# Mutating a nanobody against a cupin family protein

The target is a quercetin dioxygenase-like cupin family protein from Bacteroidota.

Target sequence: MKQSKEFLLHKEIAVETVGNGVTRQIFGYNSQILLAKITFEKGSIGDVHQHPHVQTSYIESGKFEVMINNSKQILEKGDGFFVPGDTDHGVVCLEAGVIIDTFTPAREDFLK

Starting nanobody, numbered sequentially along the chain: EVQLVESGGGLVQAGGSLRLSCVASGITISDNTMAWYRQPPGNERDWVATIYKDDGFSADSVKGRFTVSRDNAKNTLYLQMNSLEPEDTATYYCWDFDNAIWGQGTLVTVSS

Structure prediction before any mutation:
């Protein structure tokens, strides 16, 4: 199983477009855990989806409406959210910003 | 049955305008976050515009040319497309973020 370097400098990490107005940088990982930085333009959407991975997320900047199942909450810088496995979730970016996502186990689909 | 049905696509010359409609049935969209996406030939779907409550947001690629709106009495989402360019050629899809439902799409072809 592959793993990342121990030190991850944002300037050295590839920025991948994952949708119009949405980019991703993959930071630390091994088979057990993966951290990603997701950057959103105002109005862009992280489509509602689900995955078996447990996710914990932190709003580094901006403002988002986050949906988990049928519950919605506006979160901003300093807030976070938790997504159990196999749970529908999505986001609408209300002010341009960044969400830090951590998954266990690692999102291997991100690592191609 | 719950459906989103797009209409209003067609062939238009560059510089022209179209208004797309997305009629919802089986659900009410008045309080939902709604979006337009497009899929250019041979490409993936791209976010185009979002309406959140009464506020419309557009992707940078269509800023100033495309306007999203809705008519709650008709349970209908609109996309007004002005100053169309050949690169706007795509199948346009309506998306209900709250319910995670796609429409069937309407084809827009912009000729030079």
């Amino acid at each position: 199983m592959k793993q990342s370097k121990e030190f991850l400098l944002h300037k050295e990490i590839a920025v991948e477009t994952v949708g119009n107005g949405v980019t991703r940088q993959i930071f630390g990982y091994n088979s057990q855990i993966l951290l990603a930085k997701i950057t959103f333009e105002k109005g862009s959407i992280g489509d509602v989806h689900q995955h078996p991975h447990v996710q914990t997320s932190y709003i580094e900047s901006g403002k988002f409406e986050v949906m988990i199942n049928n519950s919605k909450q506006i979160l901003e810088k300093g807030d976070g959210f938790f997504v159990p496995g196999d749970t529908d979730h999505g986001v609408v970016c209300l002010e341009a910003g960044v969400i830090i996502d951590t998954f266990t186990p690692a999102r291997e689909d991100f690592l191609k | 049955e719950v459906q989103l049905v797009e209409s209003g696509g067609g062939l238009v010359q560059a510089g022209g305008s179209l208004r797309l409609s997305c009629v919802a049935s089986g659900i009410t969209i008045s309080d939902n976050t709604m979006a337009w996406y497009r899929q250019p030939p041979g490409n993936e779907r791209d976010w185009v515009a979002t309406i959140y409550k009464d506020d419309g947001f557009s992707a940078d690629s269509v800023k100033g040319r495309f306007t999203v709106s809705r008519d709650n009495a008709k349970n209908t989402l609109y996309l007004q497309m002005n100053s169309l360019e050949p690169e706007d050629t795509a199948t346009y899809y309506c998306w209900d973020f709250d319910n995670a439902i796609w429409g069937q799409g309407t084809l827009v072809t912009v000729s030079s």

All structures here are predicted, and the effects on binding are judged from those models rather than measured.

1. The first trial changes binder Thr50 to Phe in CDR2. The threonine hydrogen-bonds to the backbone of target Gly43 and rests against Ile45. Engineered into the starting nanobody, our first working design, the mutation is predicted to loosen binding greatly. No reliable bound arrangement emerges. Phenylalanine has no hydroxyl to make that bond, and its ring may be too large for the space.

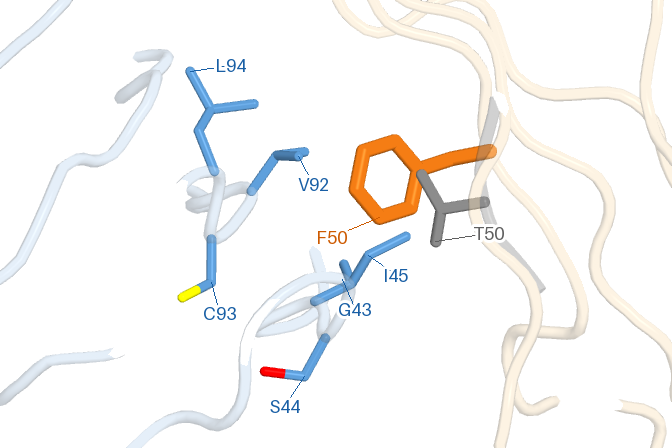
Thr50 to Phe near target Gly43 and Ile45, with the old side chain in gray, the new one in orange and target residues in blue. The close-ups each come from a single predicted structure, whose polar contacts are dashed; the text follows the consensus of the predictions, so the two can differ.

2. Three mutations come together: Phe57 to Leu and Ala59 to His in CDR2, and Phe97 to Leu in CDR3. Phe57 lies against target Lys42 and Gly43, Ala59 grazes Asn20, and Phe97 covers a largely nonpolar patch formed by Ile45, Val48, Met67, Gly90, Val91 and Val92. Should these changes be made, recognition of the target is expected to deteriorate sharply. The complex cannot be modelled with confidence. Leucine may cover the patch less fully, but any of the three could be responsible.

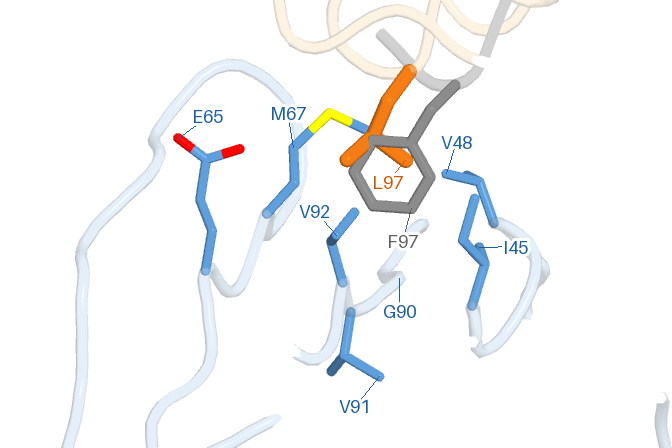
Phe97 to Leu among target Ile45, Val48, Met67 and Val92.

3. This trial combines Tyr52 to Thr, Ala59 to Lys and Phe97 to Ile. Tyr52, in CDR2, hydrogen-bonds to target Glu65 and contacts both it and Leu94, while Ala59 skirts Asn20 and Phe97 fills the nonpolar patch. In this binder, the combination greatly reduces predicted binding. The nanobody's placement becomes uncertain. Shrinking two aromatic side chains plausibly costs buried surface, although their effects cannot be separated from that of the lysine.

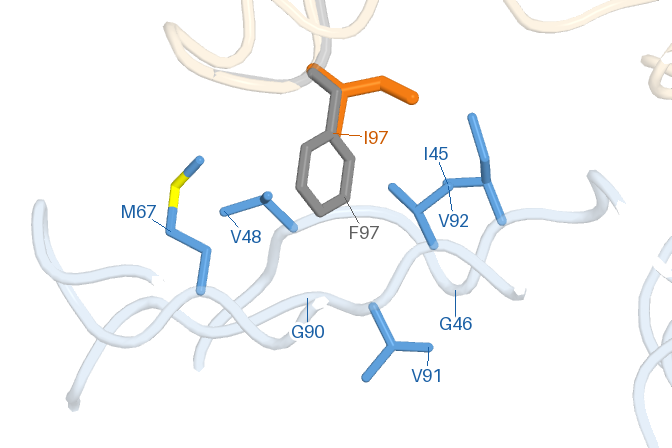
Phe97 to Ile, overlaid on the earlier design's pose, near target Ile45, Val48 and Met67.

4. Next comes Phe97 to Gly alone, which removes the ring that spans target Ile45, Val48, Met67 and Gly90 through Val92. Compared with the working design, it produces much looser computed binding. No dependable complex is found. Glycine leaves the patch uncovered and may make CDR3 more flexible, suggesting that a substantial side chain here anchors the interface.

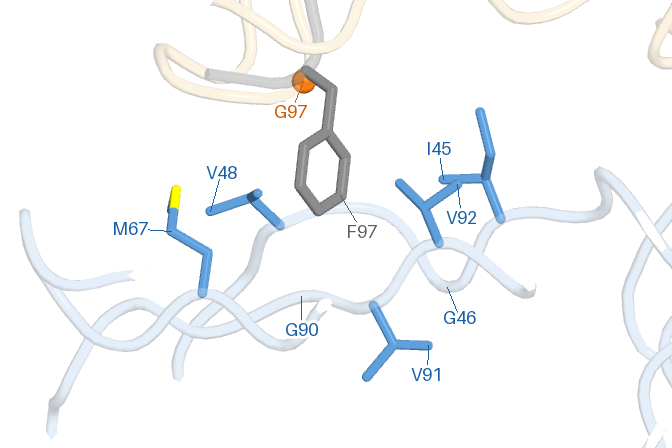
Phe97 to Gly opposite target Ile45, Val48, Met67 and Val92.

5. Asn32 to Asp in CDR1 accompanies Tyr52 to Arg and Ser58 to Tyr in CDR2. Of the old residues, only Tyr52 steadily touches the target, at Glu65 and Leu94. Engineered into the working design, these mutations are predicted to loosen binding severely. The model gives no trustworthy contacts. Arginine could in principle pair with Glu65, but it may replace the ring poorly beside Leu94; the other changes may also contribute.

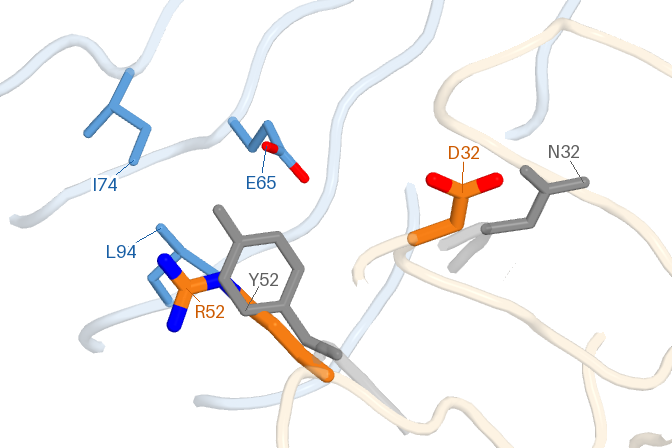
Tyr52 to Arg and Asn32 to Asp, with target Glu65, Ile74 and Leu94.

6. The mutation Thr50 to Ile replaces the residue that bonds to the target's Gly43 backbone and touches Ile45. Should it be made, recognition is expected to deteriorate, though less than with phenylalanine. The binding geometry is again unresolved. Isoleucine keeps threonine's branched shape but is larger and lacks the hydroxyl, so both substitutions point to a preference for a small hydrogen-bonding residue.

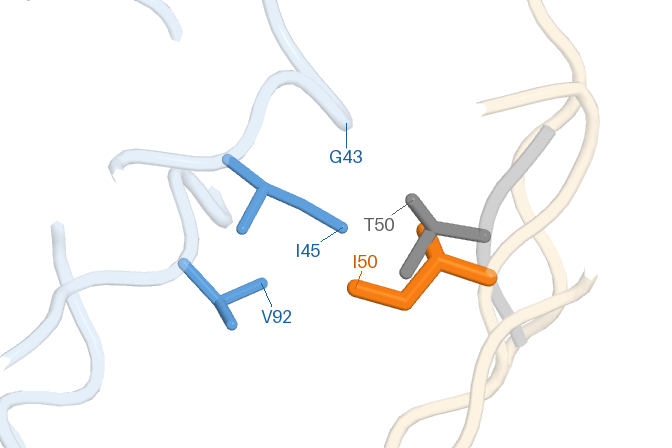
Thr50 to Ile beside target Gly43, Ile45 and Val92.

7. Here Phe57 to Gly and Phe97 to Leu join Asp98 to Leu in CDR3. Phe57 contacts target Lys42 and Gly43, Phe97 occupies the nonpolar patch, and Asp98 forms a salt bridge with Lys72. In this binder, the set strongly reduces modelled binding. No convincing complex results. Two rings and a charge pair disappear at once, so no single loss can be blamed.

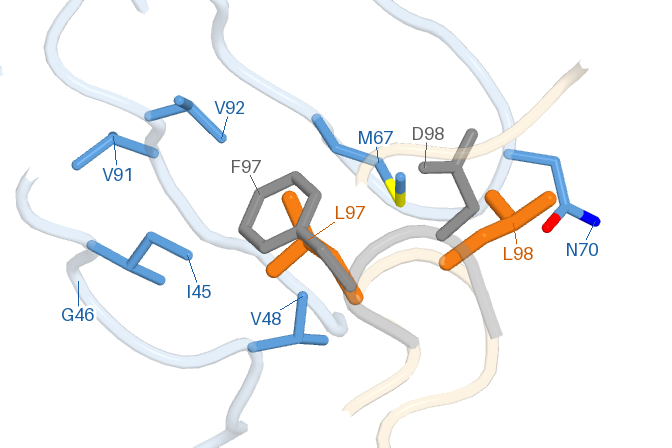
Phe97 to Leu and Asp98 to Leu, overlaid on the earlier design's pose, with target Ile45, Val48, Met67 and Asn70.

8. Ala59 to Leu enlarges a side chain that only brushes target Asn20. Compared with the working design, it produces tighter predicted binding and is carried forward. Leu59 now sits against Asn20. Binder framework residue Asp46 gains contact with Gly19 and a hydrogen bond to the Asn20 backbone, and binder Trp47 reaches Ile45, although Tyr52 loses its hydrogen bond to Glu65. Leucine probably fills a gap and settles the neighboring framework against the target.

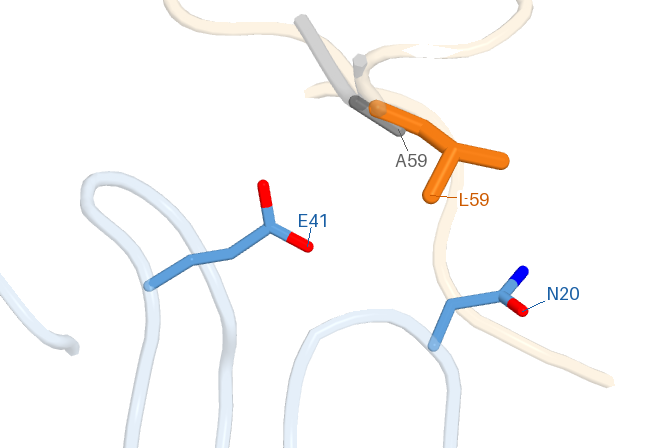
Ala59 to Leu near target Asn20 and Glu41.

9. Tyr52 to Ala removes a ring whose remaining contact is with target Leu94. Engineered into the working design, now carrying Leu59, the mutation is predicted to loosen binding greatly. The nanobody has no well-defined position on the target. Since the hydrogen bond to Glu65 is already absent, the ring itself appears to matter, perhaps by covering Leu94 or supporting the shape of CDR2.

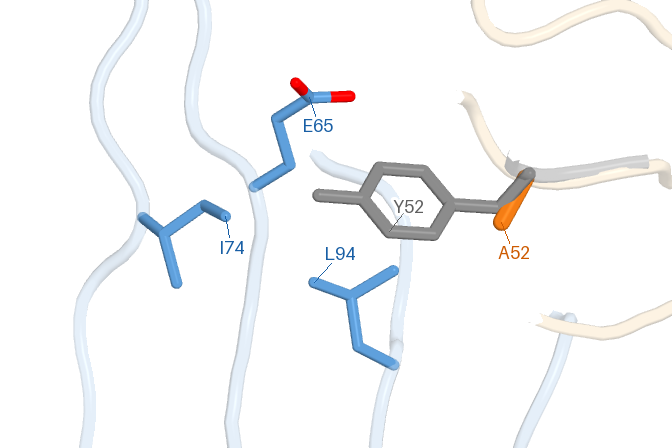
Tyr52 to Ala with target Glu65, Ile74 and Leu94.

10. Leu59 to His exchanges the side chain resting on target Asn20. Should this mutation be made, recognition is expected to deteriorate sharply. Histidine still touches Asn20, and binder Thr50 gains contact with Ile45, but binder Asp46 loses both its Gly19 contact and its bond to the Asn20 backbone. The flat, polar ring may fit the space poorly and shift the nearby framework.

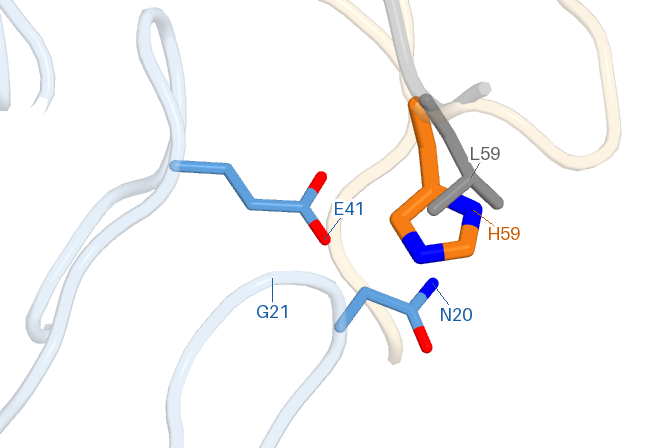
Leu59 to His beside target Asn20, Gly21 and Glu41.

11. Leu59 to Glu places a charge where leucine meets target Asn20. In this binder, it reduces predicted binding, though less than histidine does. Glu59 maintains the Asn20 contact, while binder Asp46 loses touch with Gly19. The flexible side chain may preserve some of leucine's packing, but its carboxylate is probably costly to shield from water.

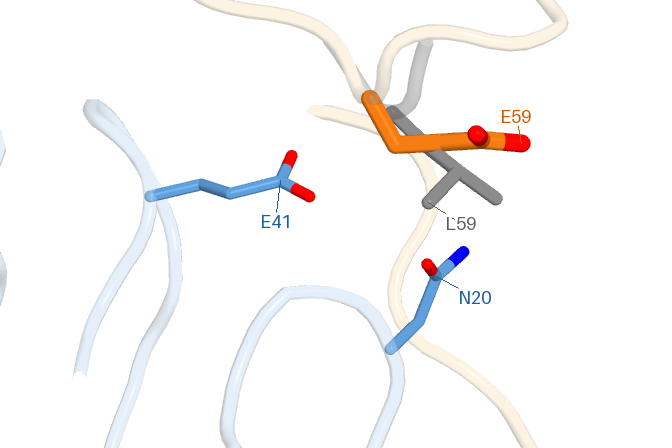
Leu59 to Glu near target Asn20 and Glu41.

12. Tyr52 to Asp replaces the ring lying against target Leu94 with a short acid. Compared with the working design, it produces much looser computed binding. Asp52 still touches Leu94, and binder Asp98 gains packing against Lys72, but the new carboxylate lies close to Glu65. Repulsion probably adds to the loss of the ring, which the alanine variant suggests is costly by itself.

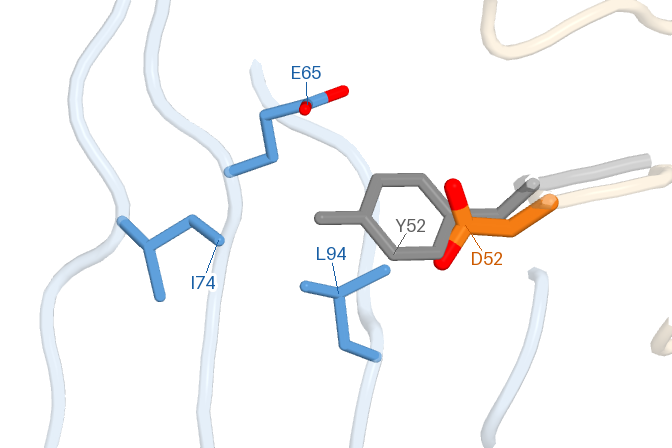
Tyr52 to Asp with target Glu65, Ile74 and Leu94.

13. This trial combines Ala35 to Phe in CDR1 with Thr50 to Asn and Tyr52 to Ile. Ala35 lies just within reach of target Ile45, Thr50 touches Gly43 and bonds to its backbone, and Tyr52 contacts Leu94. Engineered into the working design, the mutations are predicted to loosen binding severely. No reliable docking arrangement remains. Crowding at position 35, altered hydrogen-bond geometry at 50 and loss of the ring at 52 are all possible causes.

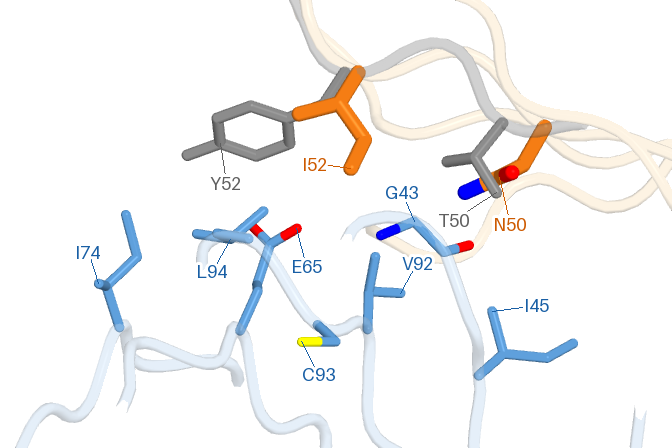
Tyr52 to Ile and Thr50 to Asn near target Gly43, Ile45, Glu65 and Leu94.

14. Phe97 to Trp enlarges the ring over target Ile45, Val48, Met67 and Gly90 through Val92. Should it be made, recognition is expected to improve, and the variant becomes the working design. Trp97 keeps these contacts and adds a hydrogen bond to Glu65, while binder Asp60 gains a backbone hydrogen bond with Glu41. The indole seems to suit a nonpolar patch with an acidic rim, offering both a broad face and an NH donor.

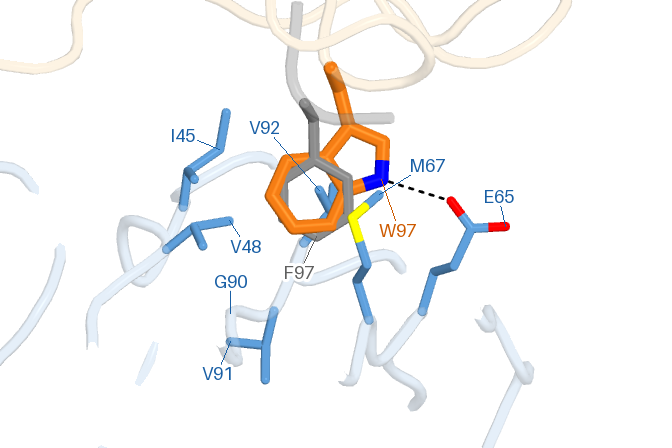
Phe97 to Trp among target Ile45, Val48, Glu65, Met67 and Val92.

15. Asn32 to Asp comes with Lys53 to Glu and Phe57 to Asp in CDR2. Neither Asn32 nor Lys53 makes steady target contact, whereas Phe57 lies against Lys42 and Gly43. In this binder, the combination boosts predicted binding, and all three mutations are retained. Asp57 preserves those contacts and forms a salt bridge with Lys42, as does the unchanged binder Asp55; Asp32 and Glu53 make no lasting contact. A more acidic CDR2 plausibly complements the lysine, although no mutation's share is isolated.

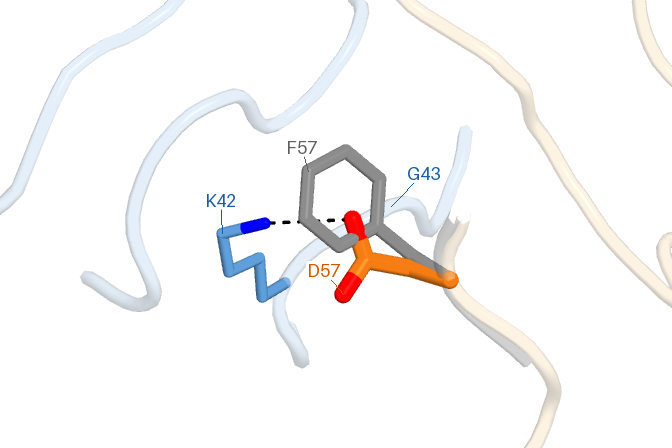
Phe57 to Asp beside target Lys42 and Gly43.

16. Asp31 to Asn removes a charge from a CDR1 residue with no steady target contact. Compared with the working design, it produces essentially equivalent predicted binding and is not adopted. Asn31 also stays clear of the target, which probably explains why the charge matters so little.

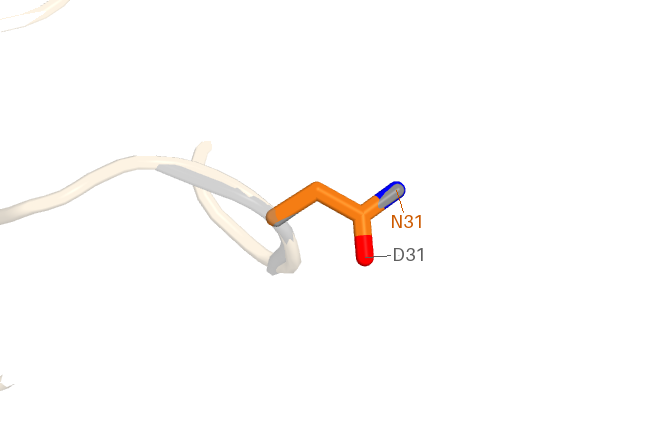
Asp31 to Asn, with no target residue close enough to be drawn.

17. Leu59 to Asp shortens and charges the side chain that contacts target Asn20. Engineered into the working design, the mutation is predicted to loosen binding greatly, and Leu59 stays. The complex is too uncertain to assign contacts. Aspartate resembles leucine in outline but holds a charge close to the backbone, so the result supports a preference for nonpolar packing here.

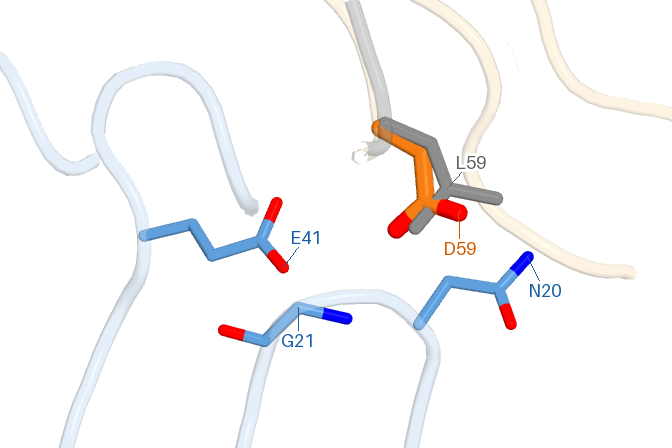
Leu59 to Asp, overlaid on the earlier design's pose, near target Asn20, Gly21 and Glu41.

The best design overall is that of trial 15, carrying Asn32 to Asp, Lys53 to Glu, Phe57 to Asp, Ala59 to Leu and Phe97 to Trp. Its interface is modelled with confidence, and its predicted binding is far better than that of the starting nanobody.

Final sequence: EVQLVESGGGLVQAGGSLRLSCVASGITISDDTMAWYRQPPGNERDWVATIYEDDGDSLDSVKGRFTVSRDNAKNTLYLQMNSLEPEDTATYYCWDWDNAIWGQGTLVTVSS

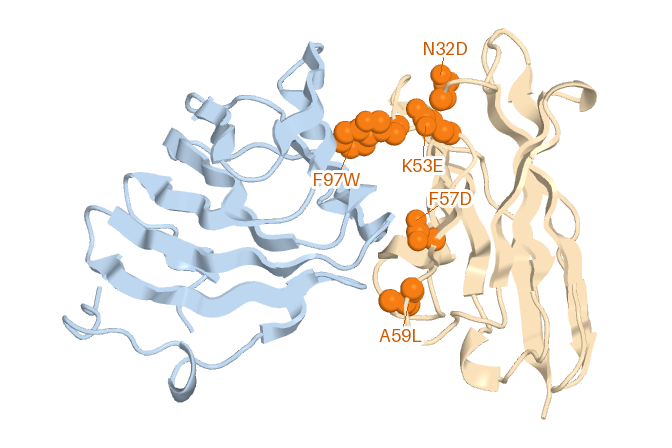
The whole final complex, with the target in pale blue, the binder in pale orange and side chains that differ from the start as orange spheres.

The predictions favor a large aromatic at binder position 97, preferably tryptophan, to cover the target's Val48, Met67 and Val92 patch and bond to Glu65. They also favor small, hydroxyl-bearing Thr50 against the Gly43 backbone, the Tyr52 ring against Leu94, and nonpolar Leu59 against Asn20. Binder Asp55 and Asp57 complement target Lys42, and Asp98 pairs with Lys72, although these acids are not tested singly. In the framework, binder Tyr37 bonds to target Asp47, Asp46 meets Gly19 and Asn20, and Trp47 spans Asn20 and Gly43 through Ile45; their importance is inferred from contacts alone.

The models argue against stripping away the ring at binder position 52 or 97, putting larger nonpolar residues at 50, and using histidine or an acid at 59. Negative charge appears useful facing the target's lysines, but is best kept away from position 52, beside Glu65.